User: My nanobody covers a surface of strands and adjoining loops on a halobacterial output domain-containing protein from Halobacteria.

Target sequence, possibly a single domain: MSETVESQFTVRDIVNDDIWLKDLNRGLTVAVEATSPHYTAEIRQKISDLSTGDTITAELESQNQLRTIWVFDDVEVETEGTAHRATV

Starting nanobody: QVQLVESGGGSVQAGGSLRLSCAASGSISSFNIVGWFRQAPGKEREGVAALNLWLGKTYYANSVKGRFTVSLDNAKNTVYLQMNSLKPEDTALYYCAAVLSVDDSDSSSPRRYYWGQGTQVTVSA

The predicted pose of the binder on its target:
Amino acid sequence: MSETVESQFTVRDIVNDDIWLKDLNRGLTVAVEATSPHYTAEIRQKISDLSTGDTITAELESQNQLRTIWVFDDVEVETEGTAHRATV
Amino acid sequence: QVQLVESGGGSVQAGGSLRLSCAASGSISSFNIVGWFRQAPGKEREGVAALNLWLGKTYYANSVKGRFTVSLDNAKNTVYLQMNSLKPEDTALYYCAAVLSVDDSDSSSPRRYYWGQGTQVTVSA
């Protein structure tokens, strides 16, 4: 049975196939899959637009019994991080 | 670097109980998830139980629900797996694993898992 979690996060790192999010409500990080066969084109585009330092609202869904594999059901950038603004 | 050391394995007859321990060298507050995995000879490694500190919840493989309990002692930096009603099919090398909460000024490539070396559990019929 899957489980869903909605929260606000900061994008802490994007490395290999992992997007590391710090949960601003719970204070710990979670790794989310950067690619998945379950992603729609819309979700893939939103994921490709993420950068370290962004603050996001996201809905995450677990993909296994131990709840150690997570994917985005939805994601929206609320505040762009310093990396985005450095080019301005 | 986190080091994880398992102990408490051994041989037991079916229906018996064992308690595995996983001592961590770093603060447990650095963990996002800590859990137990097992591998029997000729089989793939499988997840057994996880304590998800991010969510404050525990999760179990269906094959062990109701028989196994994972727990944490923060003061001792130790995670336990209580195994009751053991069956021969529980025979395996049991590993502790952790996913750290990334908090990092020093890491550009965080690992998904840090692993212990394992402790053997053998359940005879």

How should I read the results?

Expert: All structures and binding effects here are computed, not measured. Numbering is sequential along each chain, without an antibody scheme. Substitutions are in the nanobody, and each variant is compared with the parent sequence, the best design so far.

User: In CDR1, Ser29 has no lasting contact and Asn32 hydrogen-bonds to target Thr29's backbone. Tell me what Ser29→Asp/Asn32→Asp does to affinity.

Expert: It lowers predicted affinity sharply, leaving no reliable binding arrangement. Extra negative charge may suit this acidic target poorly.

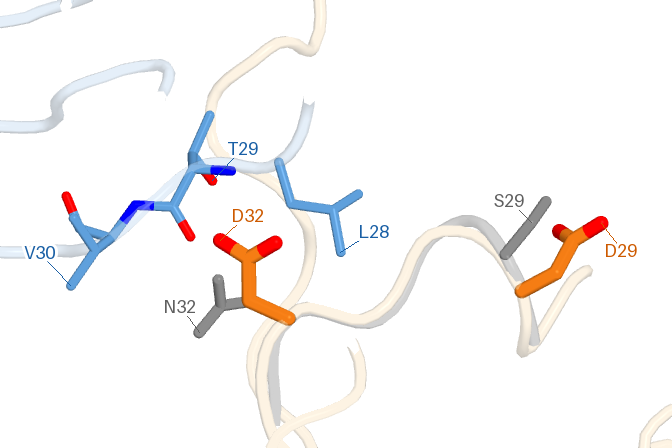
Ser29→Asp/Asn32→Asp overlaid on the parent's pose near target Leu28, Thr29 and Val30, with old side chains gray, new ones orange and target residues blue. Throughout, dashed lines are the polar contacts of just the one model drawn; some don't hold up in repeat predictions, and the text doesn't count them.

User: In CDR2, Asn52 grazes target Arg67, while Leu55 rests against target Val5, Arg26 and Trp70. Would Asn52→Asp/Leu55→Ile be an upgrade?

Expert: No, a large predicted downgrade, with no dependable placement. Either the new charge or isoleucine's different branching could be responsible.

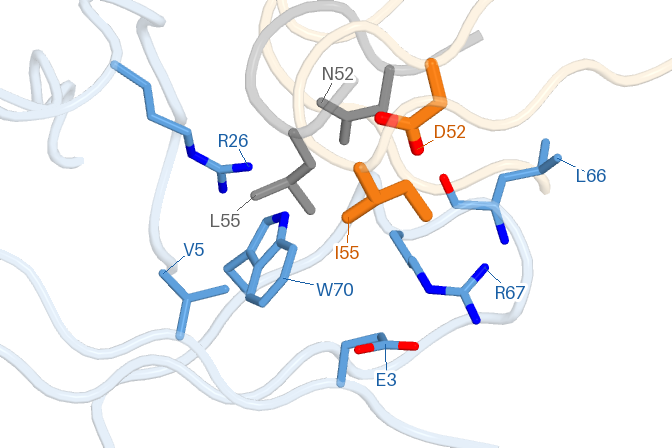
Asn52→Asp/Leu55→Ile near target Val5, Arg26, Arg67 and Trp70.

User: Leu100 in CDR3 only brushes target Trp20. Does the Leu100→Pro variant hold on as well?

Expert: Yes, about as well in the prediction, so the parent stays. Proline skims target Trp20 and Thr29. Val102 gains contact with target Arg12 while Ser101 loses its hydrogen bond to target Thr29, perhaps an even trade.

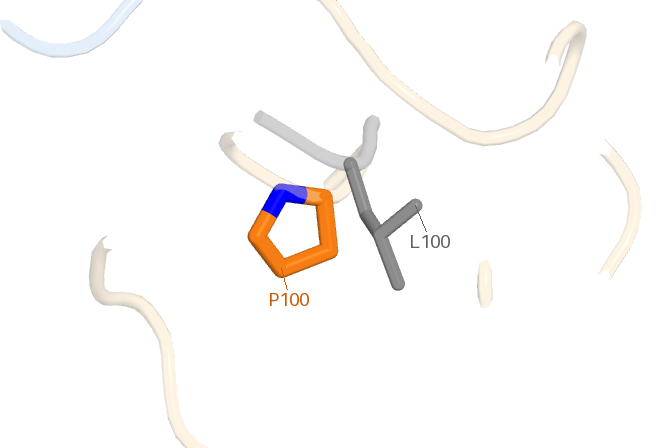
Leu100→Pro, with no target residue close enough to draw.

User: Lys57 in CDR2 forms a salt bridge with target Glu3. What does Leu55→Met/Lys57→Leu do to affinity?

Expert: Predicted affinity plunges, and the placement becomes uncertain. Leucine cannot pair with glutamate, a plausible cause, though methionine may also fit poorly.

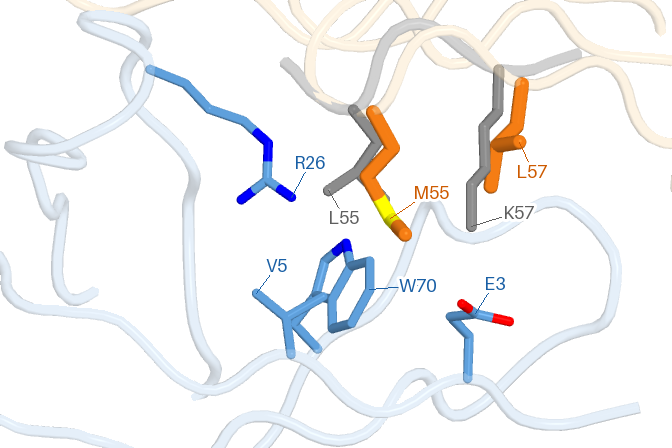
Leu55→Met/Lys57→Leu near target Glu3, Val5, Arg26 and Trp70.

User: In CDR2, Trp54 contacts target Val5, Phe9, Arg26, Leu28, Val30, Leu60 and Trp70, and hydrogen-bonds to target Asp23. Tyr59 hydrogen-bonds to target Glu3 and lies against target Leu66 and Arg67. Suppose someone swapped in Trp54→Ile/Tyr59→Ser. An upgrade?

Expert: No, a severe predicted downgrade, without a trustworthy pose. Removing both rings probably leaves much greasy surface uncovered.

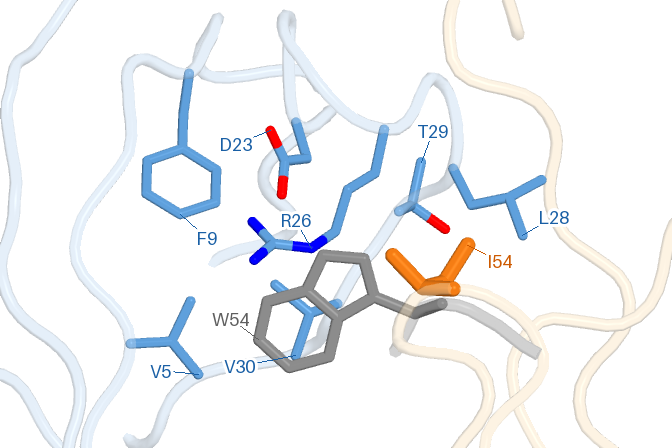
Trp54→Ile overlaid on the parent's pose near target Val5, Phe9, Asp23, Leu28 and Val30.

User: Back to Asn32 and its bond to target Thr29's backbone. Does Asn32→Ser hold on as well?

Expert: Yes, and even better by prediction, so it becomes the parent sequence. Serine keeps that bond, and CDR3's Arg112 gains contact with target Trp20. A smaller polar group may fit more comfortably.

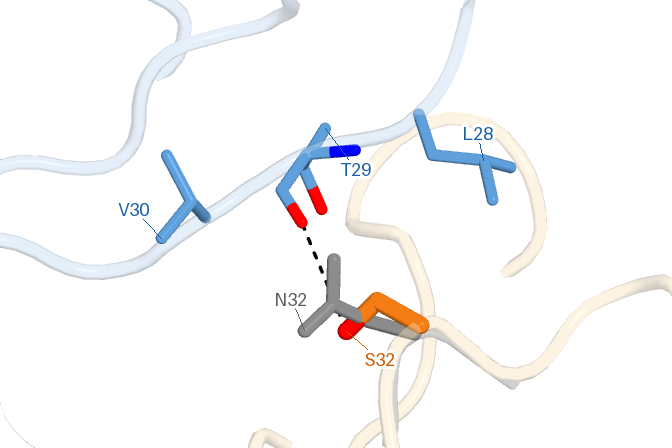
Asn32→Ser beside target Leu28, Thr29 and Val30.

User: In CDR3, Ser101 hydrogen-bonds to target Thr29 and Asp106 has no stable contact. Tell me what Ser101→Asn/Asp106→Ser does to affinity.

Expert: It raises predicted affinity, and both substitutions carry forward. Asn101 reaches target Leu28, and Leu100's backbone bonds to target Thr29, though Arg112 leaves target Trp20. Ser106 stays clear. Closer fit or reduced negative charge could explain the gain.

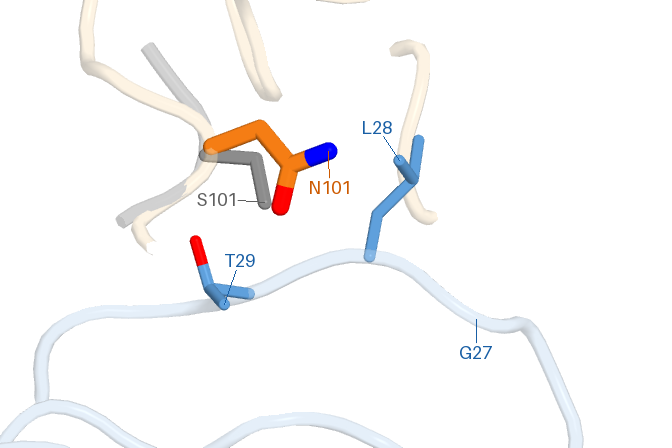
Ser101→Asn beside target Gly27, Leu28 and Thr29.

User: In CDR3, Val102 touches target Trp20 and bonds through its backbone to target Thr29. Tyr113 currently has no persistent contact. Would Val102→Ile/Tyr113→Trp be an upgrade?

Expert: Yes, a predicted upgrade, giving a new parent sequence. Ile102 keeps those interactions and adds contact with target Arg12 and Thr29, while Trp113 meets target Thr68. The larger side chains probably fill spare room, outweighing contacts lost at Phe37 and Trp54.

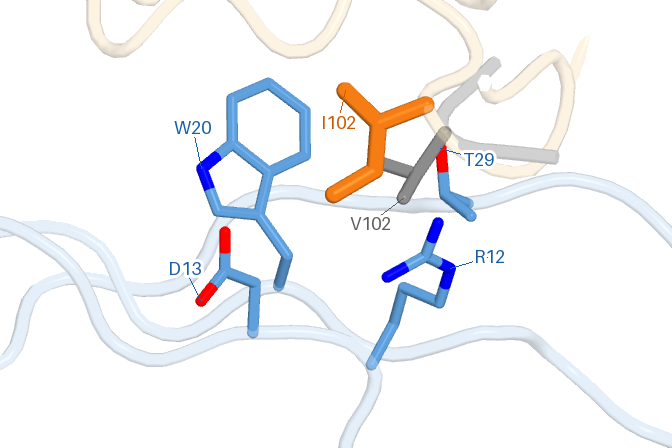
Val102→Ile among target Arg12, Asp13, Trp20 and Thr29.

User: Ser32 bonds to target Thr29's backbone, and CDR3's Asp103 forms salt bridges with target Arg12 and Lys22. Does Ser32→His/Asp103→Gln hold on as well?

Expert: No, it is predicted to hold far less well. The nanobody shifts, with His32 against target Val30 and Gln103 grazing target Val15. Losing the hydrogen bond and salt bridges together likely unseats it.

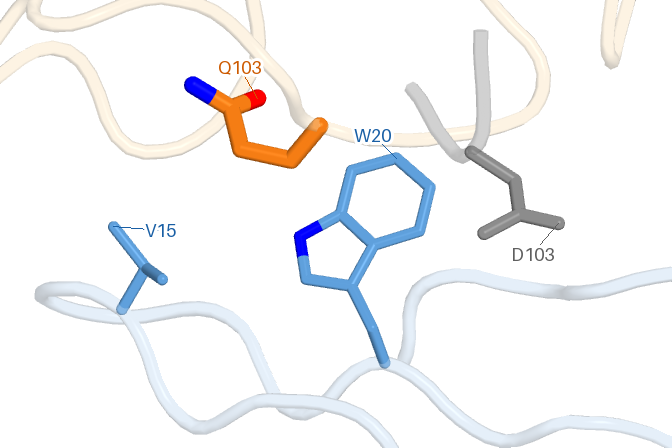
Asp103→Gln near target Val15 and Trp20, with the old binder overlaid on the new pose.

User: Ile102 nestles against target Arg12, Trp20 and Thr29. Arg112 forms salt bridges with target Asp18 and Glu33 and touches target Ala31. What does Ile102→Leu/Arg112→Pro do to affinity?

Expert: It lowers predicted affinity steeply. Leu102 retains most of isoleucine's interactions, but Pro112 makes no lasting contact, so the missing salt bridges are the likelier cause.

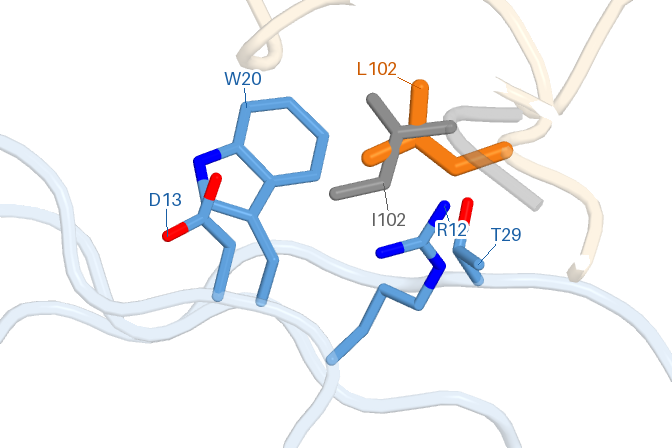
Ile102→Leu among target Arg12, Asp13, Trp20 and Thr29.

User: Tyr59 bonds to target Glu3, and Arg112 pairs with target Asp18 and Glu33. Suppose someone swapped in Tyr59→Phe/Arg112→Thr. An upgrade?

Expert: No, a predicted downgrade. Phe59 still covers target Leu66 and Arg67 but lacks the bonding hydroxyl, and Thr112 merely skims target Trp20. A new salt bridge from Arg111 to target Asp13 apparently cannot make up for the losses.

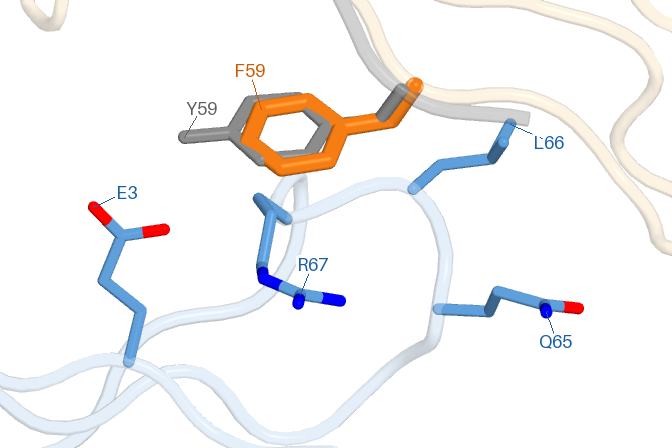
Tyr59→Phe near target Glu3, Gln65, Leu66 and Arg67.

User: Leu100 brushes target Trp20 and Thr29, and Trp113 leans on target Thr68. Does Leu100→Tyr/Trp113→Phe hold on as well?

Expert: No, less well in the prediction. Tyr100's backbone bonds to target Thr29, and Phe113 still reaches target Thr68. The contacts do not explain the decline.

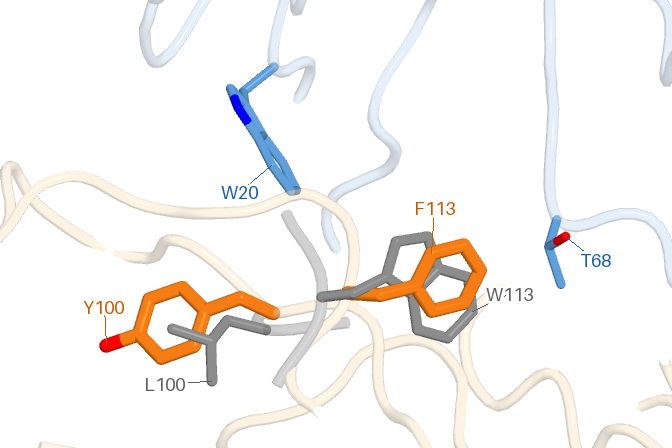
Leu100→Tyr/Trp113→Phe with target Trp20 and Thr68.

User: Ile33 in CDR1 touches target Thr68, and Leu55 covers target Val5, Arg26 and Trp70. Tell me what Ile33→His/Leu55→Gln does to affinity.

Expert: Predicted affinity falls drastically, and no convincing arrangement emerges. Both substitutions put polar groups where hydrocarbon sat, probably making burial costlier.

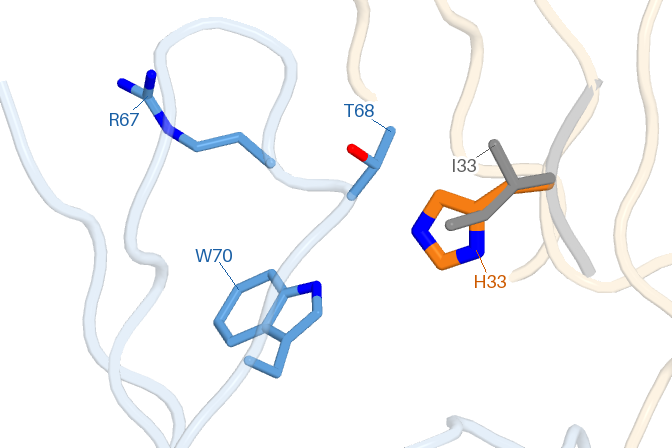
Ile33→His overlaid on the parent's pose near target Arg67, Thr68 and Trp70.

User: With Ile33 against target Thr68 and Trp54 in its largely hydrophobic pocket, would Ile33→Ala/Trp54→Leu be an upgrade?

Expert: No, a major predicted downgrade. Ala33 loses its contact, and Leu54 reaches only target Asp23 and Val30, without the hydrogen bond. Greasiness alone seems insufficient when the side chains shrink.

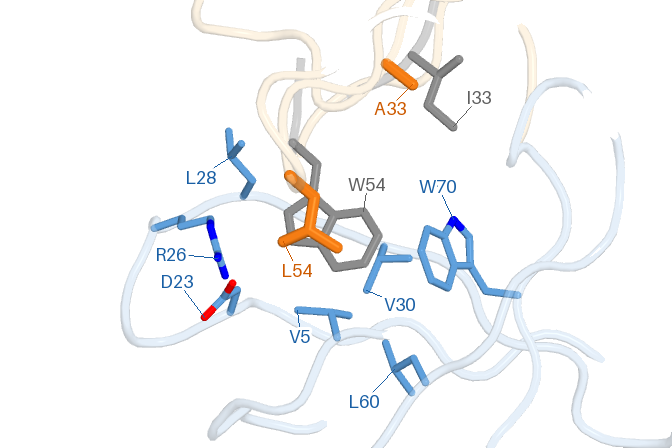
Ile33→Ala/Trp54→Leu with target Val5, Asp23, Leu28, Val30, Leu60 and Trp70.

User: Val99 and Ile102 in CDR3 both press against target Trp20. Does Val99→Ser/Ile102→Ala hold on as well?

Expert: No, the modelled grip is far weaker. Ser99 hardly reaches that ring, and Ala102 loses steady contact, including the backbone bond to target Thr29. The loop probably needs nonpolar bulk to stay seated.

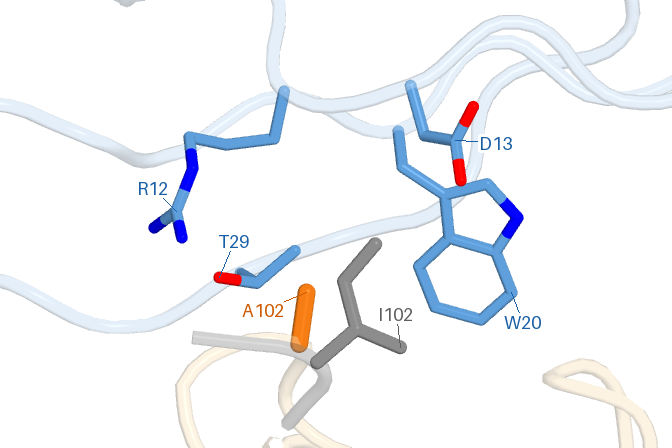
Ile102→Ala near target Arg12, Asp13, Trp20 and Thr29.

User: Ser32 bonds to target Thr29's backbone, while Asn52 grazes target Arg67 and Trp70. What does Ser32→Tyr/Asn52→Ser do to affinity?

Expert: It lowers predicted affinity. Tyr32 trades its hydrogen bond for contact with target Trp20 and Val30, and Ser52 falls out of reach. Asn101 also loses a bond to target Thr29's backbone, suggesting the ring crowds CDR3.

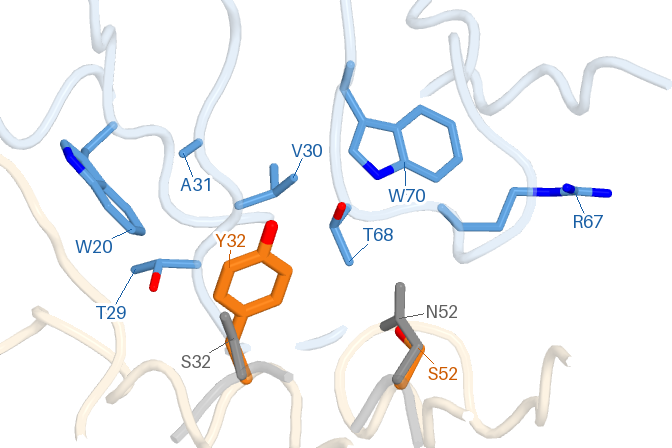
Ser32→Tyr/Asn52→Ser near target Trp20, Thr29, Val30, Arg67 and Trp70.

User: Val99 sits against target Trp20. Suppose someone swapped in Val99→Phe. An upgrade?

Expert: No, a predicted downgrade, although phenylalanine keeps that contact and adds target Val30 and Ala31. The contacts offer no explanation, but the ring may be too bulky.

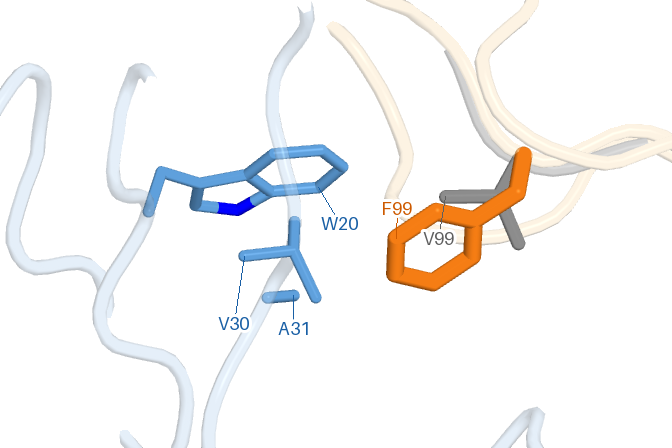
Val99→Phe beside target Trp20, Val30 and Ala31.

User: Which design comes out best, and what does this target want?

Expert: The best carries Asn32→Ser/Ser101→Asn/Val102→Ile/Asp106→Ser/Tyr113→Trp. It is predicted to bind far better than the start, with a confidently modelled interface.

Final nanobody: QVQLVESGGGSVQAGGSLRLSCAASGSISSFSIVGWFRQAPGKEREGVAALNLWLGKTYYANSVKGRFTVSLDNAKNTVYLQMNSLKPEDTALYYCAAVLNIDDSSSSSPRRWYWGQGTQVTVSA

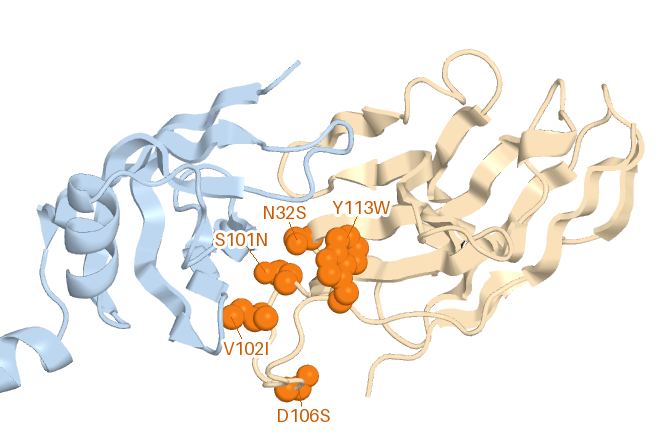
The final complex, target pale blue and binder pale orange, with side chains that differ from the start as orange spheres.

The predictions favor a large aromatic, Trp54, in the pocket lined by target Val5, Leu28, Val30, Leu60 and Trp70, with Leu55 alongside. They favor medium, branched side chains, Val99 and Ile102, against target Trp20, with Ile33 and Trp113 against target Thr68. Along target Thr29, they prefer the compact hydrogen-bonding groups of Ser32 and Asn101.

Polar partners complete the interface: Lys57 and Tyr59 for target Glu3, Asp103 for target Arg12 and Lys22, and Arg112 for target Asp18 and Glu33.

Most substitutions came in pairs, so individual roles remain inferences. Still, the predictions argue against breaking those charge pairs, shrinking the hydrophobic anchors or making them polar, adding acids to CDR1 or CDR2, and placing rings at nanobody positions 32 or 99.